Engineer: The binder covers a mostly helical surface of the quinol monooxygenase YgiN from Pseudoduganella, along with a neighbouring loop and strand.

The target sequence is MIAISARITLAPEFTAAFGQAAAAIIAPTREESGCNYYVFGRDIEDANVILISEEWASEEALLDHLKSAHITDFLKKTQAMKMLGLEVKKYRVSSVGGMDS

The starting minibinder is SIDELLALIKEAKEEFKRRKKEAGGDKAAAETIMKEVLDKYDKKLEEVAEKHGIDEPLVKFFKEFLAMLLKFLASQ

A model of the two together, with the target as the first chain:
């Protein structure tokens, strides 16, 4: 199982438009058979920072996601939106469960 | 453009698959091929990105995507 933690910093003038474009990929992404969890949030301390939390059943599922039409379209729509930073961490995890697991 | 970066990812994938097949499934050879293809296409990704003024964080993402893809294919 793969977990992703991503941090995207946008130039202030693009944060709203980027968020609107990101909203369009949430439902299609969650419908992917290998998607276990997919959430965008804003950093409470910095409105220009978008945080993404993802869980994928396998590395192949993550790769299929990155090649998907909805991600391709998202990249095209946002390519002119100035990105000041992108930090992505990939975790290989043996198990996931609640606090009592 | 994004289309050109995606086309480079596809080209790198196809070159890696072809060379891996020619090497007969030797994992050490696959690792060497992966590093050579990655080095070649990292440079091509940078060239396309510079030509089109694509932000450095996005270029880094495409390089990391390519590395993840080739490493996965090498493990098959």

How do they meet?

Analyst: All structures and outcomes here are computed predictions, and none is measured. The binder's third helix lays Phe61, Phe65, Met68, Leu69 and Phe72 across a patch centred on target Leu63 and Leu66, while Pro57 meets target Met83 and Leu86. From the first helix, Ile2 and Leu6 rest against target Leu75 and Thr72, respectively.

Engineer: Is Ile2Asn/Phe65Met/Met68Phe in the binder harmful or helpful to the complex?

Analyst: Harmful, in the prediction. Asn2 hydrogen-bonds to the backbone of target Leu75 but loses Lys76. Phe68 adds target Leu66, while Met65 keeps Leu66 and gives up Leu63 and Lys67. Lost packing may outweigh the gains, though no single change can be blamed. The start remains our working design.

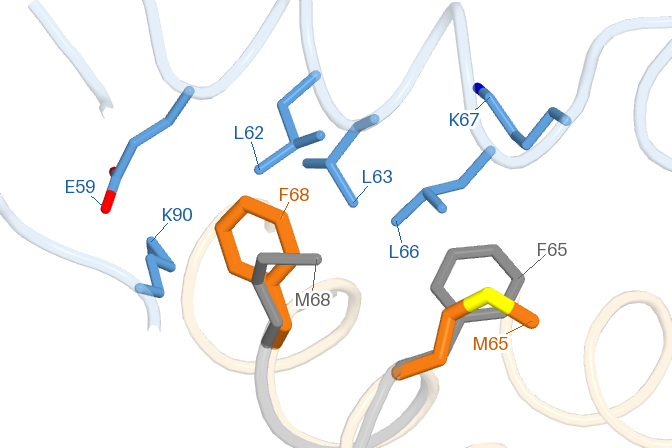
Met68Phe and Phe65Met near target Leu62, Leu63 and Leu66, with old side chains gray, new ones orange and target residues blue. These views use one predicted model apiece and draw its polar contacts as dashes; only those that persist from model to model count as bonds in the text.

Engineer: How would you categorise Met68Leu/Leu69Gln/Phe72Met: affinity-enhancing, reducing or neutral?

Analyst: Strongly affinity-reducing, as modelled, so it is dropped. All three original side chains touch target Leu63, and the mutant has no reliable placement. Removing a ring and adding a polar amide may spoil the hydrophobic cover over that leucine.

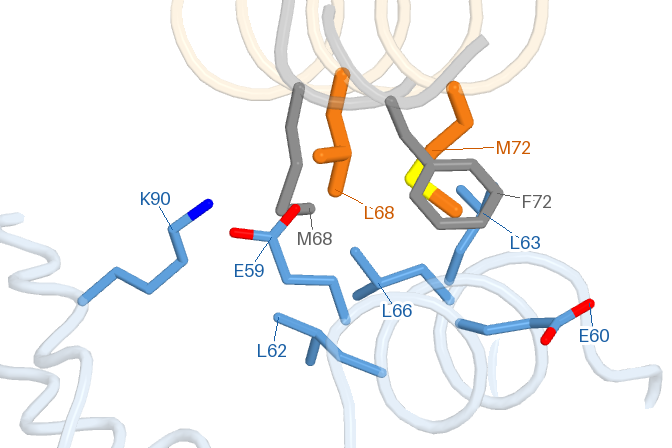
Met68Leu and Phe72Met beside target Glu59, Glu60, Leu62 and Leu63.

Engineer: Is the effect of Leu58Ile/Phe65Tyr/Met68Ile positive, negative or null?

Analyst: Negative, with a large predicted loss. Binder Leu58 only grazes the target, but Phe65 and Met68 both lie on target Leu63, where a hydroxyl or branched chain might fit poorly. The mutant cannot be placed with confidence, so the cause stays uncertain and we discard it.

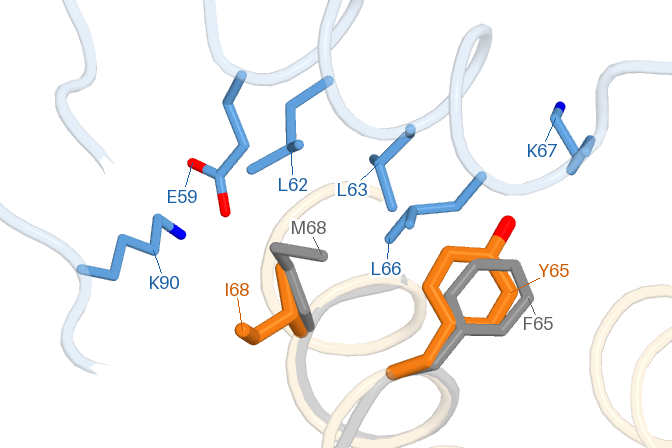
Met68Ile and Phe65Tyr, laid onto the earlier pose, near target Leu62, Leu63, Leu66 and Lys67.

Engineer: Will the target be bound less tightly after Leu58Phe?

Analyst: Yes, less tightly, the prediction says. Where leucine brushes target Leu75 and Met83, the ring settles against Thr78, Gln79 and Met83. However, binder Asp55 loses its packing on target Lys82 and its hydrogen bond to the Met83 backbone, which may cost more than the ring earns. We keep the start.

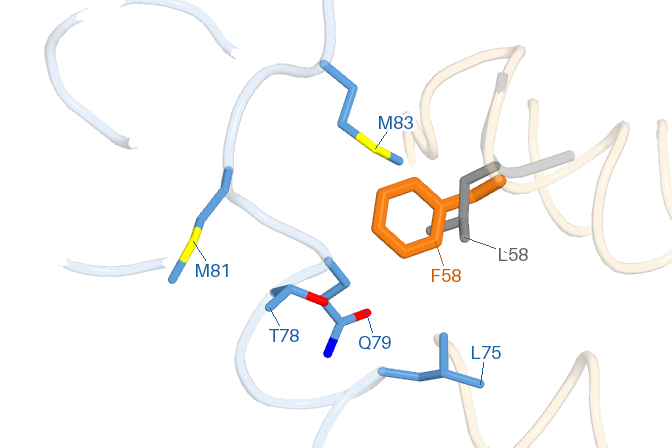
Leu58Phe among target Leu75, Thr78, Gln79 and Met83.

Engineer: What happens to binding if we go with Met68Leu alone?

Analyst: Predicted binding gets much weaker, so methionine stays. It reaches target Glu59, Leu62, Leu63 and Lys90, whereas leucine yields no trustworthy pose. In this design, the shorter, branched chain may follow that surface less well.

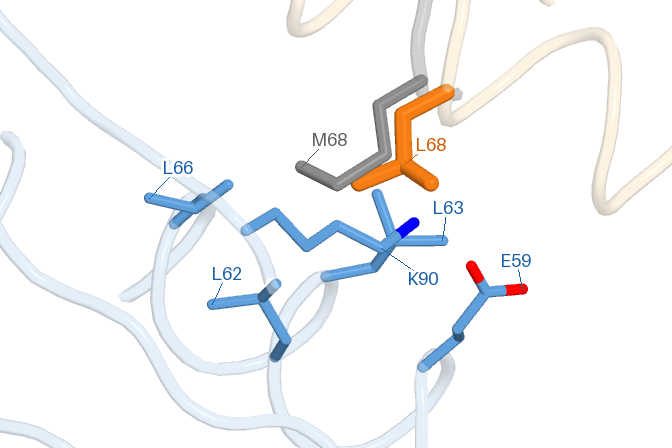
Met68Leu facing target Glu59, Leu62, Leu63 and Lys90.

Engineer: Does Pro57Glu/Phe65Gln/Phe72Tyr help or harm the complex?

Analyst: It is expected to do considerable harm. Glu57 keeps proline's neighbours and Tyr72 adds target Glu59, but Gln65 hardly reaches target Leu66 and abandons Leu63 and Lys67. Binder Asp55 also loses its salt bridge to target Lys82. Either loss could matter, and the working design stands.

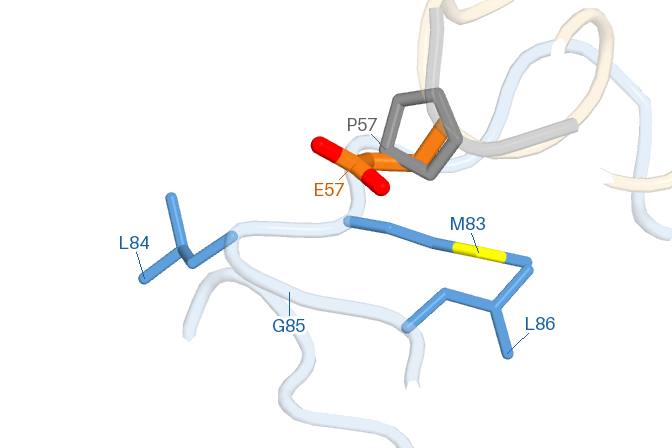
Pro57Glu next to target Met83, Gly85 and Leu86.

Engineer: Which affinity category does Leu6Tyr fall into?

Analyst: Affinity-enhancing, by prediction. Leucine touches only target Thr72. Tyrosine also lies against Lys67 and Leu75 and hydrogen-bonds to the Leu66 backbone, while binder Phe62 gains contact with target Leu75. A long ring with a polar tip seems well suited to spanning this gap. This mutant becomes the working design.

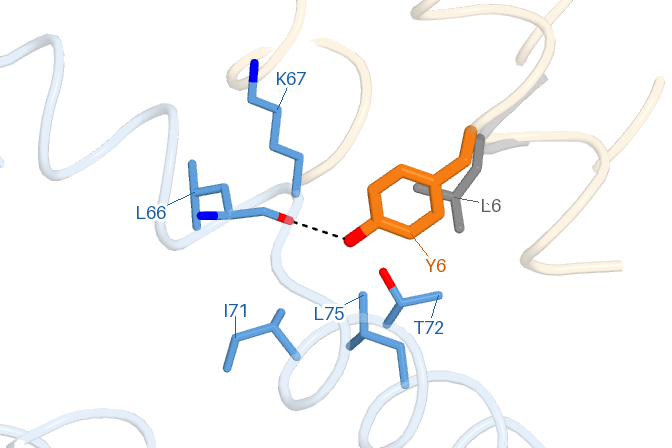
Leu6Tyr with target Leu66, Lys67, Thr72 and Leu75.

Engineer: With Tyr6 in place, is the effect of Met68Leu positive, negative or null?

Analyst: Essentially null, as computed. Leucine holds on to target Leu62, Leu63 and Lys90 and misses Glu59. Tyr6 may steady the complex enough to tolerate it, but with nothing gained we retain methionine.

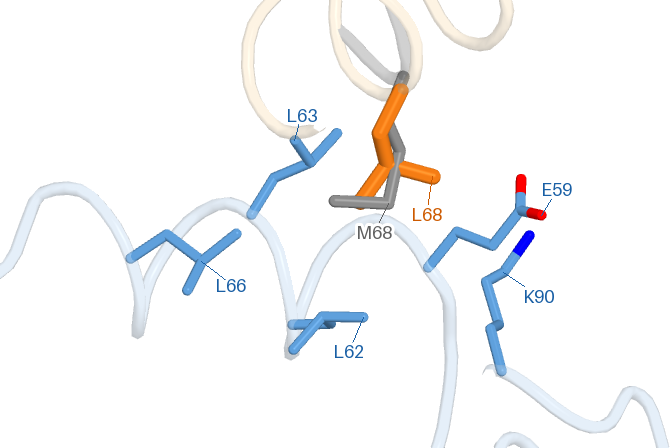
Met68Leu in the Tyr6 design, near target Glu59, Leu62, Leu63 and Lys90.

Engineer: Is the target held less tightly after Ile2Asp?

Analyst: Yes, far less tightly in the model. Isoleucine lies against target Leu75, Lys76 and Gln79. With aspartate the binder adopts a different pose, leaving the new charge by target Leu63 and close to the like-charged Glu59. Losing a hydrophobic anchor probably unsettles the original arrangement, so Ile2 stays.

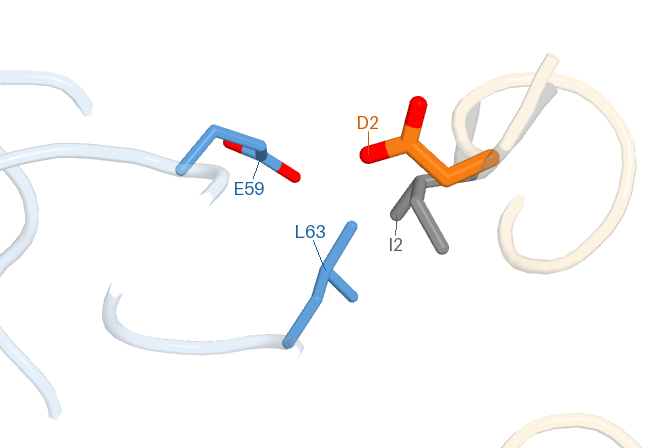
Ile2Asp near target Glu59 and Leu63, with the old binder laid onto the new pose.

Engineer: What does Ile2Val/Phe62Tyr/Phe65Asn do to binding?

Analyst: It weakens predicted binding sharply, and no dependable pose emerges. Binder Ile2 and Phe62 normally cover target Leu75, and Phe65 covers Leu63 and Leu66. Smaller or more polar replacements plausibly undermine both patches, though their effects cannot be separated. We set it aside.

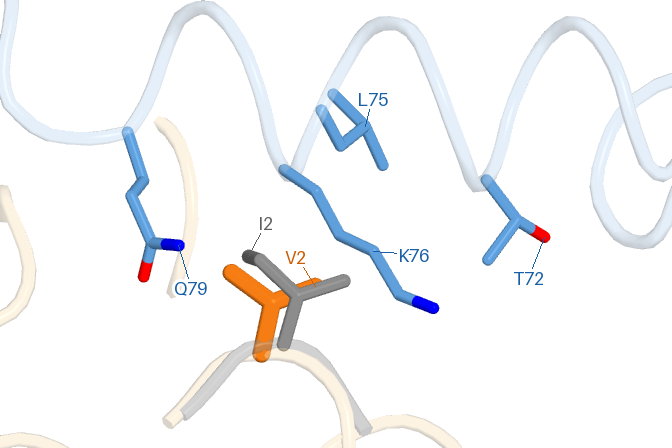
Ile2Val, laid onto the earlier pose, beside target Leu75, Lys76 and Gln79.

Engineer: Is Glu11Gln/Leu58Phe/Lys60Arg harmful or helpful?

Analyst: Helpful, the modelling suggests. Phe58 turns a glancing touch on target Leu75 into packing against Leu75, Thr78, Gln79 and Met83, and binder Phe61 also reaches Leu75. Arg60 hydrogen-bonds to the backbone of target Leu86, where lysine has no lasting contact. Position 11 makes none either way, and binder Asp55 loses its hydrogen bond to target Met83. Since Phe58 alone hurts the starting design, its value may depend on Tyr6 or its companions here. All three changes enter the working design.

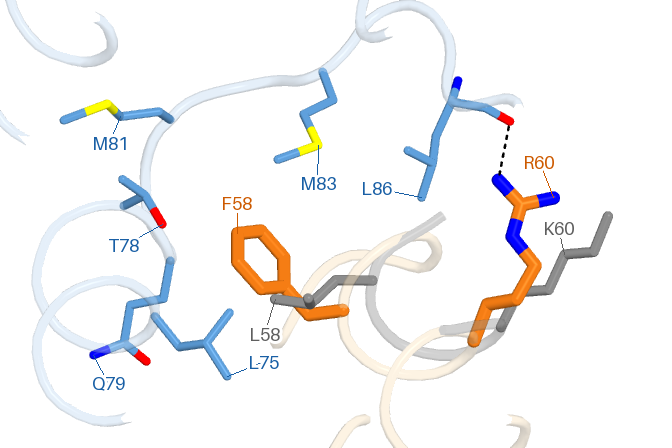
Leu58Phe and Lys60Arg against target Leu75, Thr78, Gln79, Met83 and Leu86.

Engineer: Would you class Pro57Asn as enhancing, reducing or neutral for affinity?

Analyst: Reducing, in the prediction, so it is not kept. Asparagine preserves contact with target Met83 and Leu86 and adds a hydrogen bond to the Met83 backbone, so the contacts do not explain the decline. Proline's rigidity may help shape the beginning of the binder's third helix.

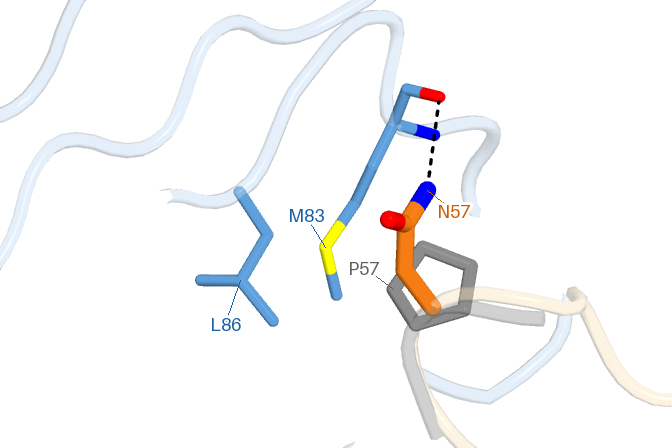
Pro57Asn beside target Met83 and Leu86.

Engineer: Is Phe72Tyr positive, negative or null for affinity?

Analyst: Null, or nearly so, as modelled. Either ring rests on target Glu60 and Leu63, and tyrosine also reaches Glu59. This acidic edge seems to accept a hydroxyl without rewarding it. We stay with phenylalanine.

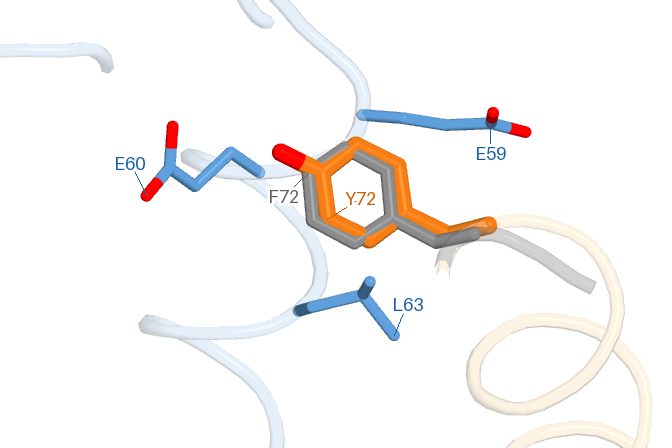
Phe72Tyr near target Glu59, Glu60 and Leu63.

Engineer: Does the current working design bind less tightly with Met68Leu?

Analyst: Yes, the predicted loss is large. Leucine keeps target Leu62 and Leu63 and trades Glu59 for Lys90. These are the same contacts it makes when tolerated in the Tyr6 design, so they cannot account for the drop. Its effect evidently depends on the rest of the binder, and methionine stays.

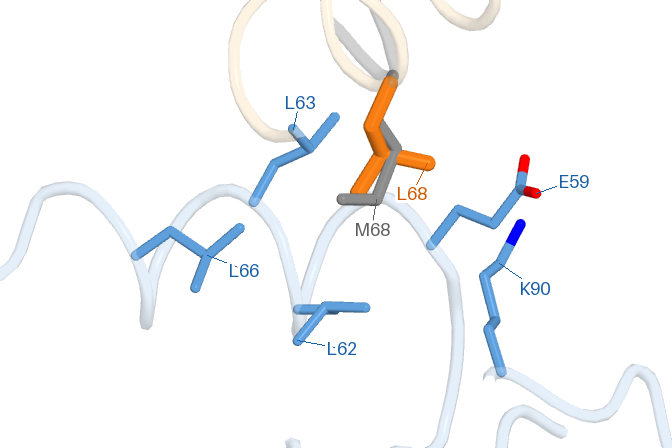
Met68Leu in the design carrying Phe58 and Arg60, near target Glu59, Leu62, Leu63 and Lys90.

Engineer: And what happens with Phe65Met/Met68Leu/Phe72Tyr?

Analyst: Computed binding gets weaker, though less so than with Met68Leu alone. Tyr72 hydrogen-bonds to target Glu60, and Leu68 keeps methionine's contacts while adding Lys90. Met65 retains target Leu66 but lets go of Leu63 and Lys67, which may be part of the cost. None of these is carried forward.

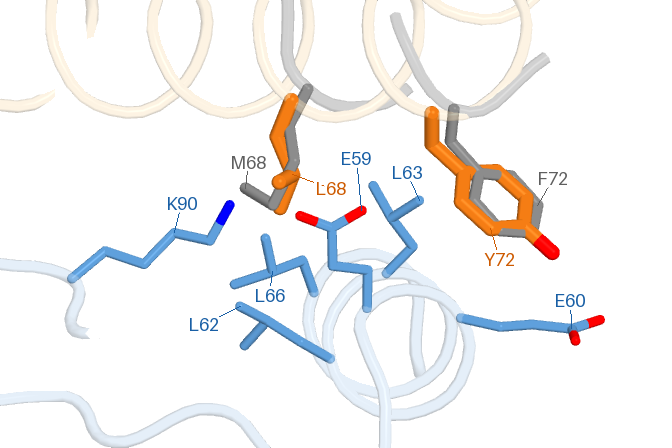
Met68Leu and Phe72Tyr beside target Glu59, Glu60, Leu63 and Lys90.

Engineer: Does Pro57Leu harm or help the complex?

Analyst: The prediction is that it harms it. Leucine keeps target Met83 and Leu86 and adds Gly85. As with asparagine, extra contact brings no benefit, again suggesting that proline matters for its backbone shape. Pro57 stays.

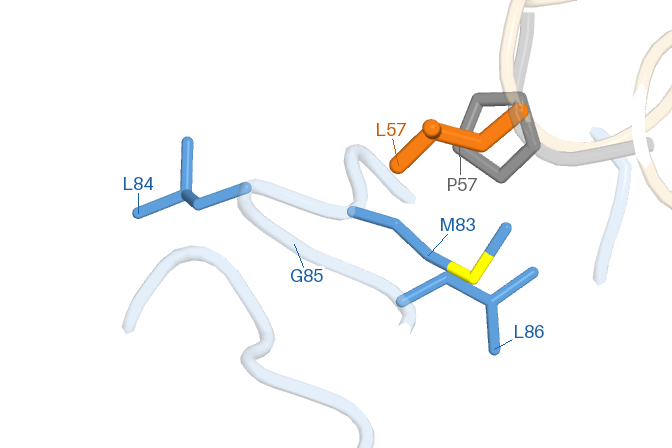
Pro57Leu next to target Met83, Gly85 and Leu86.

Engineer: Which design comes out best overall?

Analyst: The one carrying Leu6Tyr/Glu11Gln/Leu58Phe/Lys60Arg. It is predicted to bind far better than the start, with a confidently modelled interface.

Its sequence is SIDELYALIKQAKEEFKRRKKEAGGDKAAAETIMKEVLDKYDKKLEEVAEKHGIDEPFVRFFKEFLAMLLKFLASQ

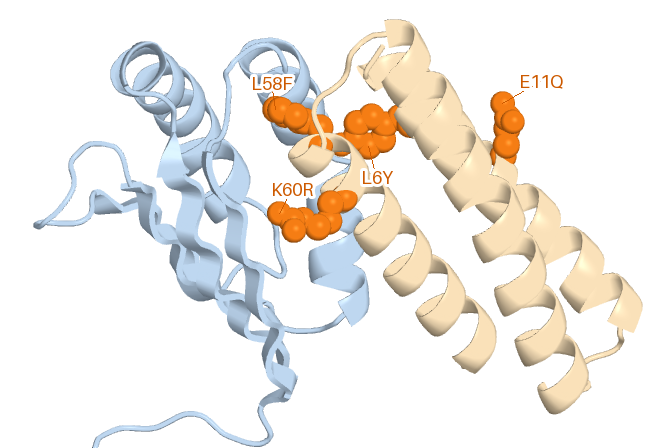
The whole final complex, with the target pale blue, the binder pale orange and side chains that differ from the start as orange spheres.

Engineer: So what does this target want from a binder?

Analyst: The predictions favor hydrophobic cover over two patches. Around target Leu63 and Leu66, that means binder Phe61, Phe65, Leu69 and Phe72, plus flexible Met68; tyrosine is tolerated at 72. Around target Leu75, it means Ile2, Phe62 and Tyr6, whose hydroxyl can reach the target backbone, while binder Asp3 pairs with target Lys76. Toward target Met83 and Leu86, they favor rigid Pro57, with Phe58 and Arg60 supported only as part of a set with Gln11.

They disfavor a negative charge at binder position 2, replacing Pro57, and leucine at 68, which is neutral at best. Every mutant that replaces Phe65 also fares worse, though always alongside other changes. An extra contact or hydrogen bond does not by itself promise better predicted binding.